Target, a virion structural protein from Aurunvirus: MSIYPVNKFKSSIHPAISISASSPTVIWDDAEVDGVNSYGLVTSLICSNKTSTPRKYSLILEKNTTSGTNSAFLLYEVTIPANTAFEVIQGNKFVLKDGDRLKAYSDAVAGTTAGVVDVTISYVVHIPPSA

Starting binder, a nanobody numbered sequentially along its chain: DVQLVESGGGVVQPGGSLRLSCVASGYTVSDMGVGWYRQAPGKEREKVAHIFSSGGTDYADSAKGRFTISRDESKNTVYLQMNSLRPEDTAAYYCRATTRESRAYYWGQGTLVTVSS

Backbone model:
């Protein structure tokens, strides 16, 4: 039993994310965010375009509740310039709850099927104090 | 595979108490997050209490002060102690387990609680 909140600082790396809108890469799915009042707070989400041409990037929030699954784009086909990175979290923090997933995909370089955008996510898992 | 079996539901007078049990098999209960949900007829299923794998607990506002979630690792069981029961607590109660390895959700079959006035 804890009388203090628990904050765990975490990160994950997702190289060469999916180029398929129908099968995006799951970049956030943390099993410790499963309580009534626990949450994940995304502090940084960096997308790096490793190609010499612009890439389009999409970010989806999927919410899974007992009544079903709902999804929405947080970012849809946002351009990442050639050979650069884009920080998604610019003062707007995403709160992630039980059943939430973040998913991401990009387009491909014309004539290729390889993933070319890397995603790094940093976040905090907050577990409230026990009652 | 993880299996959860709830028991302890029944009919009780307002102000009464019940203790629900959720017996887990196929996985160690202290390696799971376990929550209790309820669903009244015609309503959405709602989470009322949770025990994290670490042993921490949290509660919905409707349950705070009346319900206590706990676990007994020797019996691989999670309990929901429900006190000061009200007619609006009448619902089917379900436990749900979340495993850390793959974030799979497992549900029990439910146990019915009726608080009749």
């Amino acid at each position: 039993m804890s009388i203090y909140p628990v904050n765990k600082f975490k990160s994950s790396i997702h190289p060469a994310i999916s180029i398929s809108a129908s099968s995006p890469t799951v970049i956030w799915d943390d099993a410790e965010v499963d309580g009534v009042n626990s949450y994940g707070l995304v502090t940084s989400l960096i997308c790096s375009n490793k190609t010499s041409t612009p890439r389009k990037y999409s970010l989806i929030l999927e919410k899974n509740t007992t009544s079903g699954t709902n999804s929405a784009f947080l970012l849809y086909e946002v351009t990442i310039p050639a050979n650069t990175a884009f920080e998604v979290i610019q003062g707007n923090k995403f709160v992630l709850k039980d059943g939430d997933r973040l998913k991401a995909y990009s387009d491909a370089v014309a004539g290729t099927t390889a993933g070319v955008v890397d995603v790094t996510i940093s976040y905090v898992v907050h577990i409230p104090p026990s009652a | 595979d993880v299996q959860l079996v709830e028991s302890g539901g029944g009919v009780v007078q307002p102000g009464g108490s019940l203790r629900l049990s959720c017996v887990a098999s196929g996985y160690t209960v202290s390696d799971m997050g376990v929550g209790w949900y309820r669903q009244a007829p015609g309503k959405e299923r709602e989470k009322v209490a949770h025990i994290f794998s670490s042993g921490g607990t949290d509660y919905a506002d409707s349950a705070k002060g009346r319900f206590t979630i706990s676990r007994d690792e020797s019996k691989n069981t999670v309990y929901l102690q429900m006190n000061s029961l009200r007619p609006e607590d009448t619902a089917a109660y379900y436990c749900r387990a979340t495993t850390r390895e793959s974030r799979a959700y497992y549900w029990g079959q439910g146990t019915l609680v009726t608080v009749s006035s």

The site consists mostly of loops: the target's acidic stretch from Asp29 to Ser38, its Thr66 and Asp98, and its tail from strand residue Ile127 to Ala131. The nanobody meets it mainly with CDR2, CDR3 and framework residues. All structures and binding changes here are computed, and none is confirmed by measurement. Each step makes swaps in the template, the best binder so far.

## Step 1

Problem: Do Phe52→Ile and Arg103→Leu improve, impair or maintain binding?

Solution: They likely impair it greatly, with no dependable complex predicted. In the template, CDR2's Phe52 rests against target Gly35, Ser38 and Ile127, while CDR3's Arg103 forms salt bridges with target Asp29 and Asp98. Leucine cannot pair with acids, which may explain the loss, although removing the ring could also contribute.

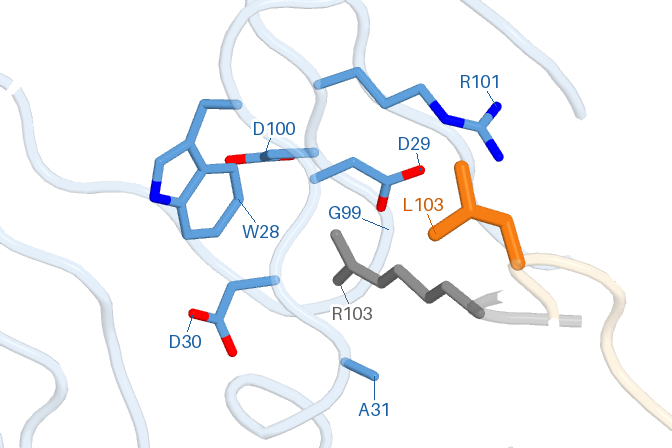
Arg103→Leu overlaid on the template's pose near target Asp29, Asp30 and Ala31, with the old side chain gray, the new orange and target residues blue. Only one of the repeated predictions is pictured each time, with dashes for its possible hydrogen bonds; the discussion ignores those that don't recur across predictions.

## Step 2

Problem: How would Asp58→Thr, Tyr59→Asn and Thr99→Val change engagement?

Solution: Predicted engagement weakens sharply, and placement becomes uncertain. CDR2's Asp58 hydrogen-bonds to the backbone of target Val36 and Asn37, which threonine may not reproduce. Tyr59 bonds to target Asn37 through its own backbone, and Thr99 only brushes target Ala31, so these are less obvious suspects.

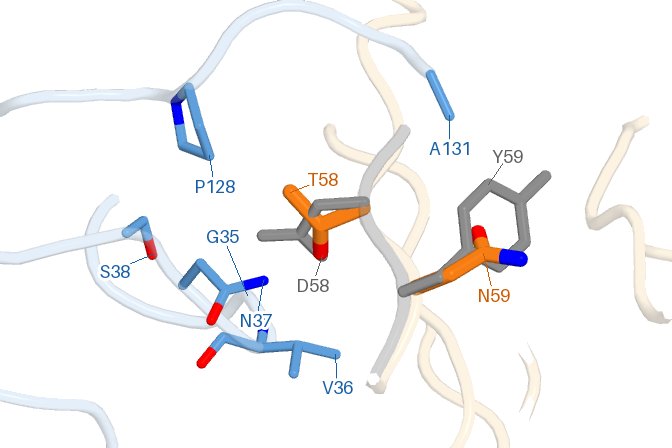
Asp58→Thr and Tyr59→Asn overlaid on the template's pose near target Val36 and Asn37.

## Step 3

Problem: Which binds more tightly, the template or a variant with Gly33→Ser, Gly55→Arg and Tyr59→Trp?

Solution: The template, by a wide predicted margin; the variant has no reliable fit. The glycines, in CDR1 and CDR2, graze target Asp34 and Met1 respectively, and Tyr59 bonds through its backbone. These contacts explain little, though replacing glycine can strain a loop.

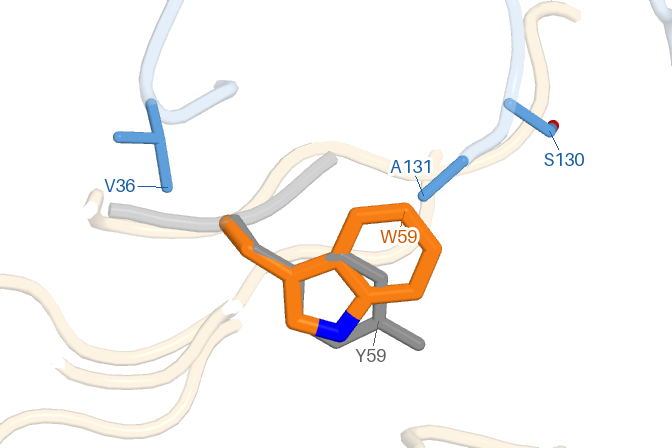
Tyr59→Trp overlaid on the template's pose near target Val36, Ser130 and Ala131.

## Step 4

Problem: Is binding helped, harmed or preserved by Gly33→Ala, Phe52→Leu and Tyr105→Arg?

Solution: It is likely harmed severely, with no convincing complex. CDR3's Tyr105 hydrogen-bonds to target Asp98 and the Gly99 backbone. Arginine could in principle suit that acid, so the cause may instead be its shape, the lost ring at 52 or crowding at 33.

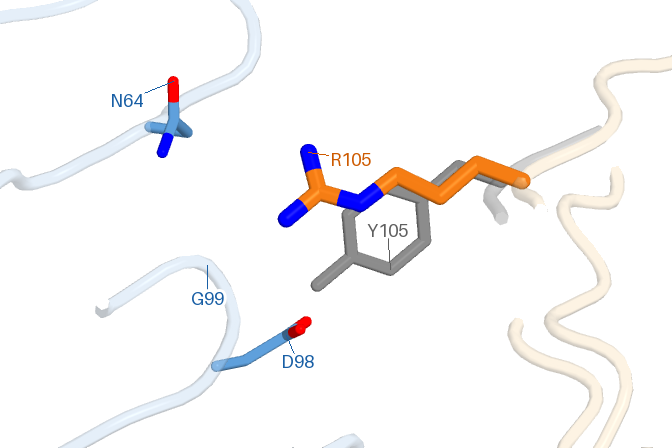
Tyr105→Arg overlaid on the template's pose near target Asp98 and Gly99.

## Step 5

Problem: What do Phe52→Tyr and Arg103→Lys do to engagement?

Solution: They strengthen it in the prediction, and both enter the template. Tyr52 keeps the ring's packing and adds hydrogen bonds to target Ser38 and its backbone. Lys103 still lies along target Asp29 to Ala31 and pairs with Asp29. It gives up the target's Asp98 bridge and Val33 and Asp100 backbone bonds, but gains one to the Asp30 backbone. Binder Tyr59 loses its bond to target Asn37. Keeping a ring and a positive charge plausibly helps, but neither swap is tested alone.

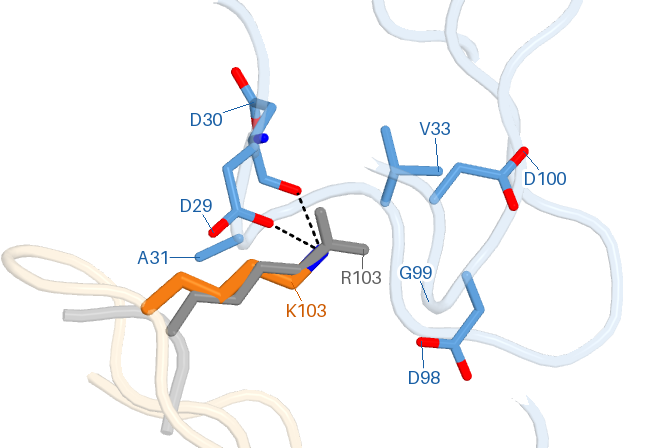
Arg103→Lys near target Asp29, Asp30, Ala31 and Asp98.

## Step 6

Problem: Compare the template with a variant carrying Gly33→Arg and Asp58→Lys: which holds tighter?

Solution: The template is predicted to, by far; the variant finds no settled position. Asp58 now bonds to target Asn37 itself as well as the loop's backbone. Lysine cannot accept hydrogen bonds as a carboxylate does, and arginine may crowd position 33.

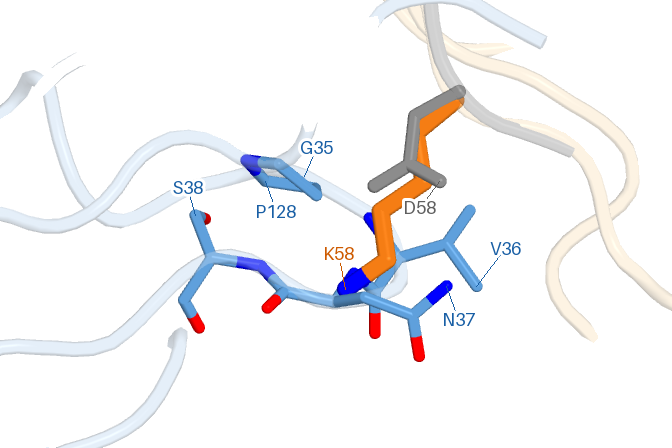
Asp58→Lys overlaid on the template's pose near target Val36 and Asn37.

## Step 7

Problem: Do Thr99→Leu, Arg100→Leu and Tyr105→Lys raise, lower or maintain affinity?

Solution: They likely raise it, and all three CDR3 swaps carry forward. Lys105 trades tyrosine's hydrogen bonds for a salt bridge with target Asp98. Both leucines only brush target Ala31, as their predecessors did, with Leu100 also grazing Glu32. Binder Tyr52 loses its hydrogen bonding to target Ser38. The new charge pair is a plausible source of the gain, but its share is unknown.

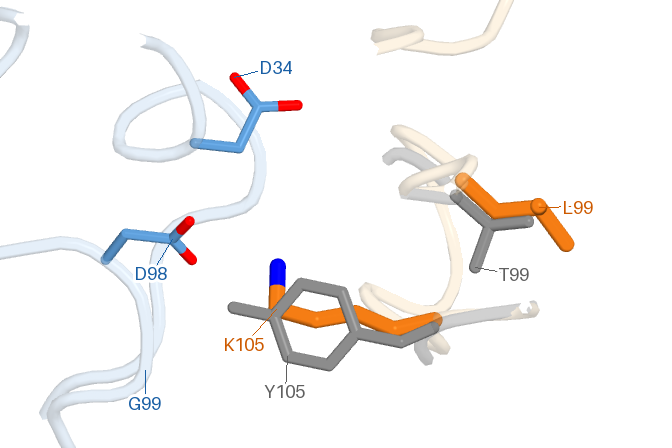
Tyr105→Lys and Thr99→Leu near target Asp34, Asp98 and Gly99.

## Step 8

Problem: How would Gly56→Tyr, Thr57→Ser and Thr98→Ser alter engagement?

Solution: Modelled engagement falls steeply, leaving no trustworthy arrangement. Gly56 skims target Ser130, where a ring may not fit. Thr57 bonds to that serine through its backbone. CDR3's Thr98 nestles against target Ala31 and Asp34 and hydrogen-bonds to the latter; serine keeps the hydroxyl but loses a methyl that may support packing.

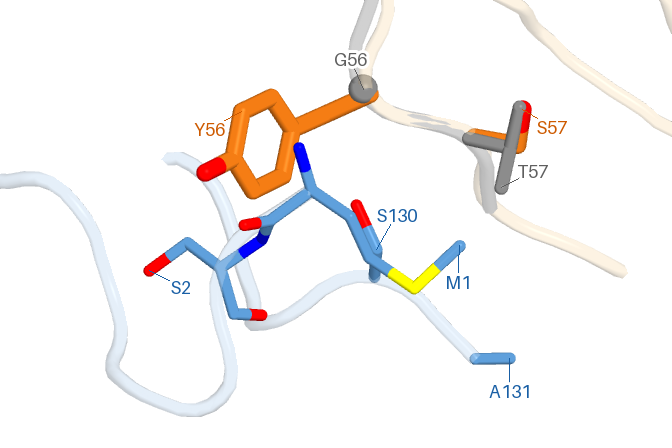
Gly56→Tyr and Thr57→Ser overlaid on the template's pose near target Ser130 and Ala131.

## Step 9

Problem: Which binds better, the template or a variant with Asp58→Val and Leu100→Met?

Solution: Predictions strongly favor the template and cannot place the variant reliably. Leu100 hardly meets the target, so suspicion falls on valine, whose side chain cannot make Asp58's hydrogen bonds.

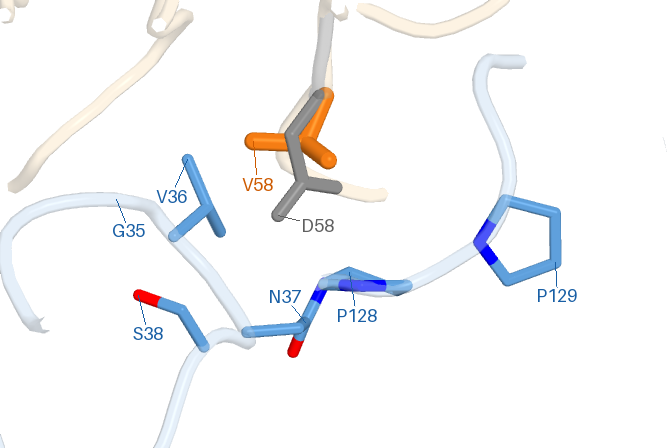
Asp58→Val overlaid on the template's pose near target Val36 and Asn37.

## Step 10

Problem: Will Tyr52→Trp, Ser53→Gly and Asp58→Tyr improve, impair or maintain binding?

Solution: They likely impair it badly, and no clear complex emerges. Tryptophan may be too broad for Tyr52's place against target Gly35, Ser38 and Ile127, while tyrosine removes the carboxylate at 58. Ser53 only grazes target Glu32.

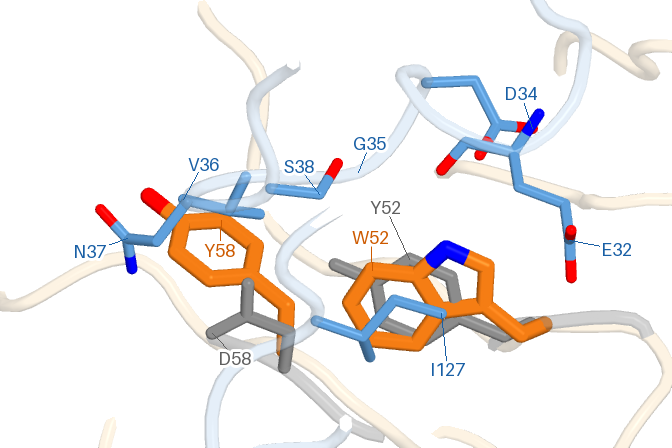
Tyr52→Trp and Asp58→Tyr overlaid on the template's pose near target Gly35, Asn37 and Ile127.

## Step 11

Problem: How does engagement respond to Asp31→Arg, Gly33→Ala and Tyr52→Phe?

Solution: It is predicted to weaken greatly, with the fit in doubt. Phenylalanine makes the same packing contacts in the starting binder, and Asp31 has no lasting target contact. That points tentatively to the CDR1 swaps, perhaps through loop shape.

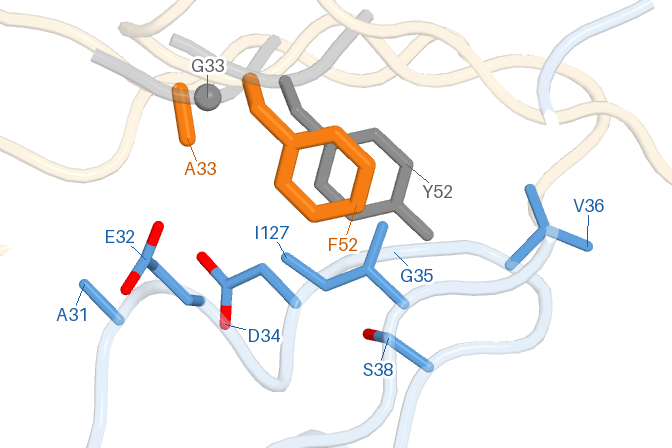
Tyr52→Phe and Gly33→Ala near target Asp34, Gly35, Ser38 and Ile127.

## Step 12

Problem: Between the template and a variant with Gly56→Ala and Asp58→Tyr, which binds more tightly?

Solution: The template is far ahead in the computation, and the variant's position is uncertain. Alanine adds just a methyl near target Ser130. Losing Asp58's bonds to target Val36 and Asn37 seems the larger disturbance, though the glycine may matter too.

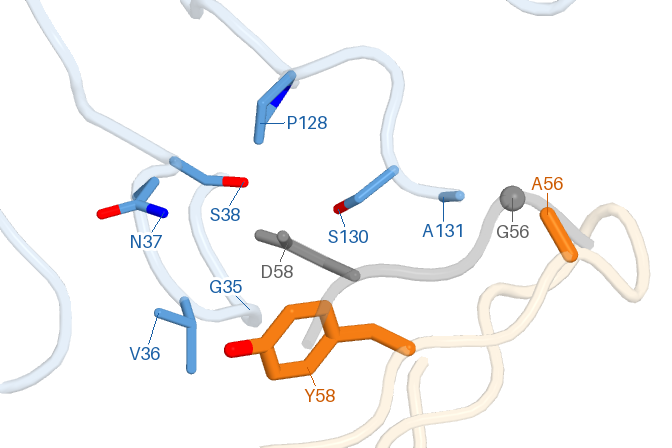
Asp58→Tyr and Gly56→Ala near target Val36, Asn37 and Ser130.

## Step 13

Problem: Do Asp58→Tyr and Thr98→Ile help, hurt or preserve binding?

Solution: They likely hurt it heavily, leaving no credible complex. Isoleucine lacks the hydroxyl that Thr98 offers target Asp34, so together the swaps remove hydrogen-bonding groups at two points along one target loop.

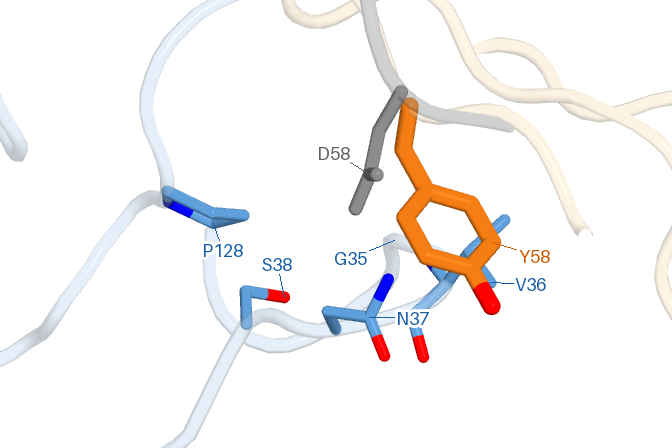
Asp58→Tyr overlaid on the template's pose near target Val36 and Asn37.

## Step 14

Problem: How would Gly33→Tyr and Thr57→Ile affect engagement?

Solution: Expected engagement drops sharply, without a dependable fit. Isoleucine retains the backbone through which Thr57 bonds to target Ser130, so a ring at 33, close to target Asp34, is the likelier obstacle.

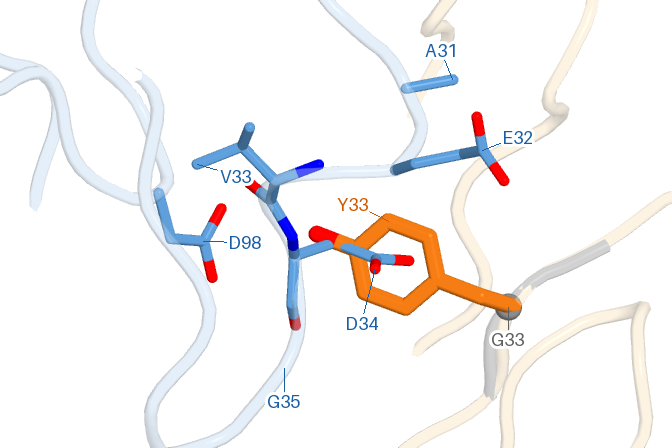
Gly33→Tyr overlaid on the template's pose near target Glu32, Asp34 and Gly35.

## Step 15

Problem: Which has the tighter hold, the template or a variant with Gly33→Arg and Ser53→Arg?

Solution: The template, by a large computed margin; the variant cannot be placed with confidence. These positions skim target Asp34 and Glu32, so positive charges look attractive. Presumably the long side chains lack room or distort the binder's loops.

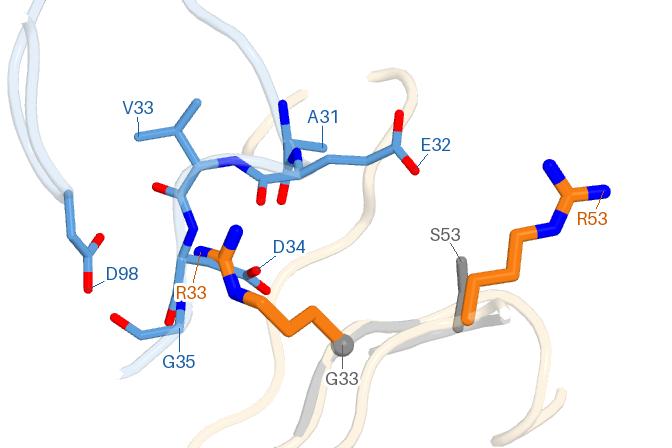
Gly33→Arg and Ser53→Arg overlaid on the template's pose near target Glu32 and Asp34.

## Step 16

Problem: Is binding improved, impaired or maintained by His50→Arg and Leu99→Trp?

Solution: It is likely impaired greatly, with no reliable complex. CDR2's His50 lies against target Asp34 and Gly35 and bonds to Asp34's side chain and backbone. Arginine may overshoot that compact arrangement, and tryptophan adds bulk where Leu99 only brushes target Ala31.

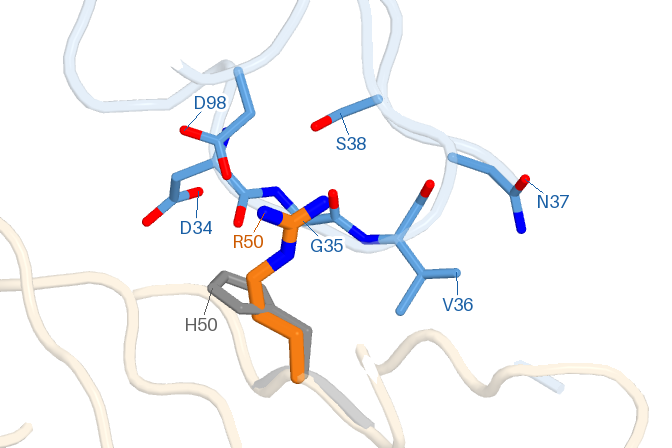
His50→Arg overlaid on the template's pose near target Asp34 and Gly35.

## What the target wants

The best design comes from step 7 and carries Phe52→Tyr, Thr99→Leu, Arg100→Leu, Arg103→Lys and Tyr105→Lys. It is predicted to bind far better than the start, with moderate confidence in its interface.

Final sequence: DVQLVESGGGVVQPGGSLRLSCVASGYTVSDMGVGWYRQAPGKEREKVAHIYSSGGTDYADSAKGRFTISRDESKNTVYLQMNSLRPEDTAAYYCRATLLESKAKYWGQGTLVTVSS

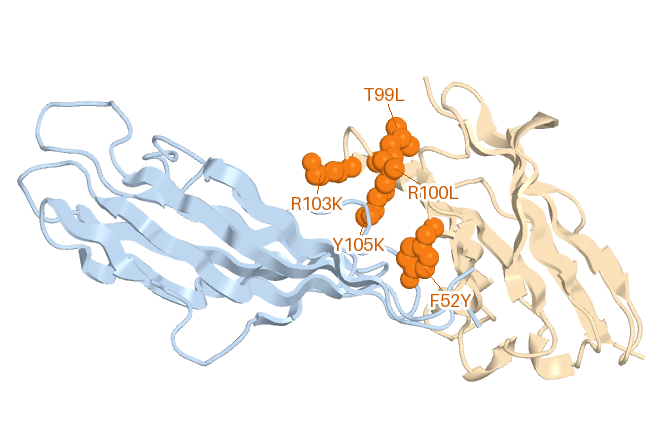
The final complex, with the target pale blue, the binder pale orange and changed side chains as orange spheres.

The predictions favor positive charge around target Asp98, supplied by binder Lys47, Arg96 and Lys105, with a hydrogen bond from Tyr37. Along the target's acidic loop, they favor compact polar side chains at binder His50, Asp58 and Thr98, a six-membered ring at 52, and lysine at 103, which in the final model contributes packing. Binder Arg45 and Trp107 rest against target Thr66, while Thr57 and Tyr59 meet the tail.

The predictions discourage replacing binder Asp58 or Gly33, since every variant doing so fares much worse, and adding bulk at 53 or 56. Those swaps always come with others, so the individual lessons remain inferences. Even on this acidic surface, positive charge appears useful only where it fits.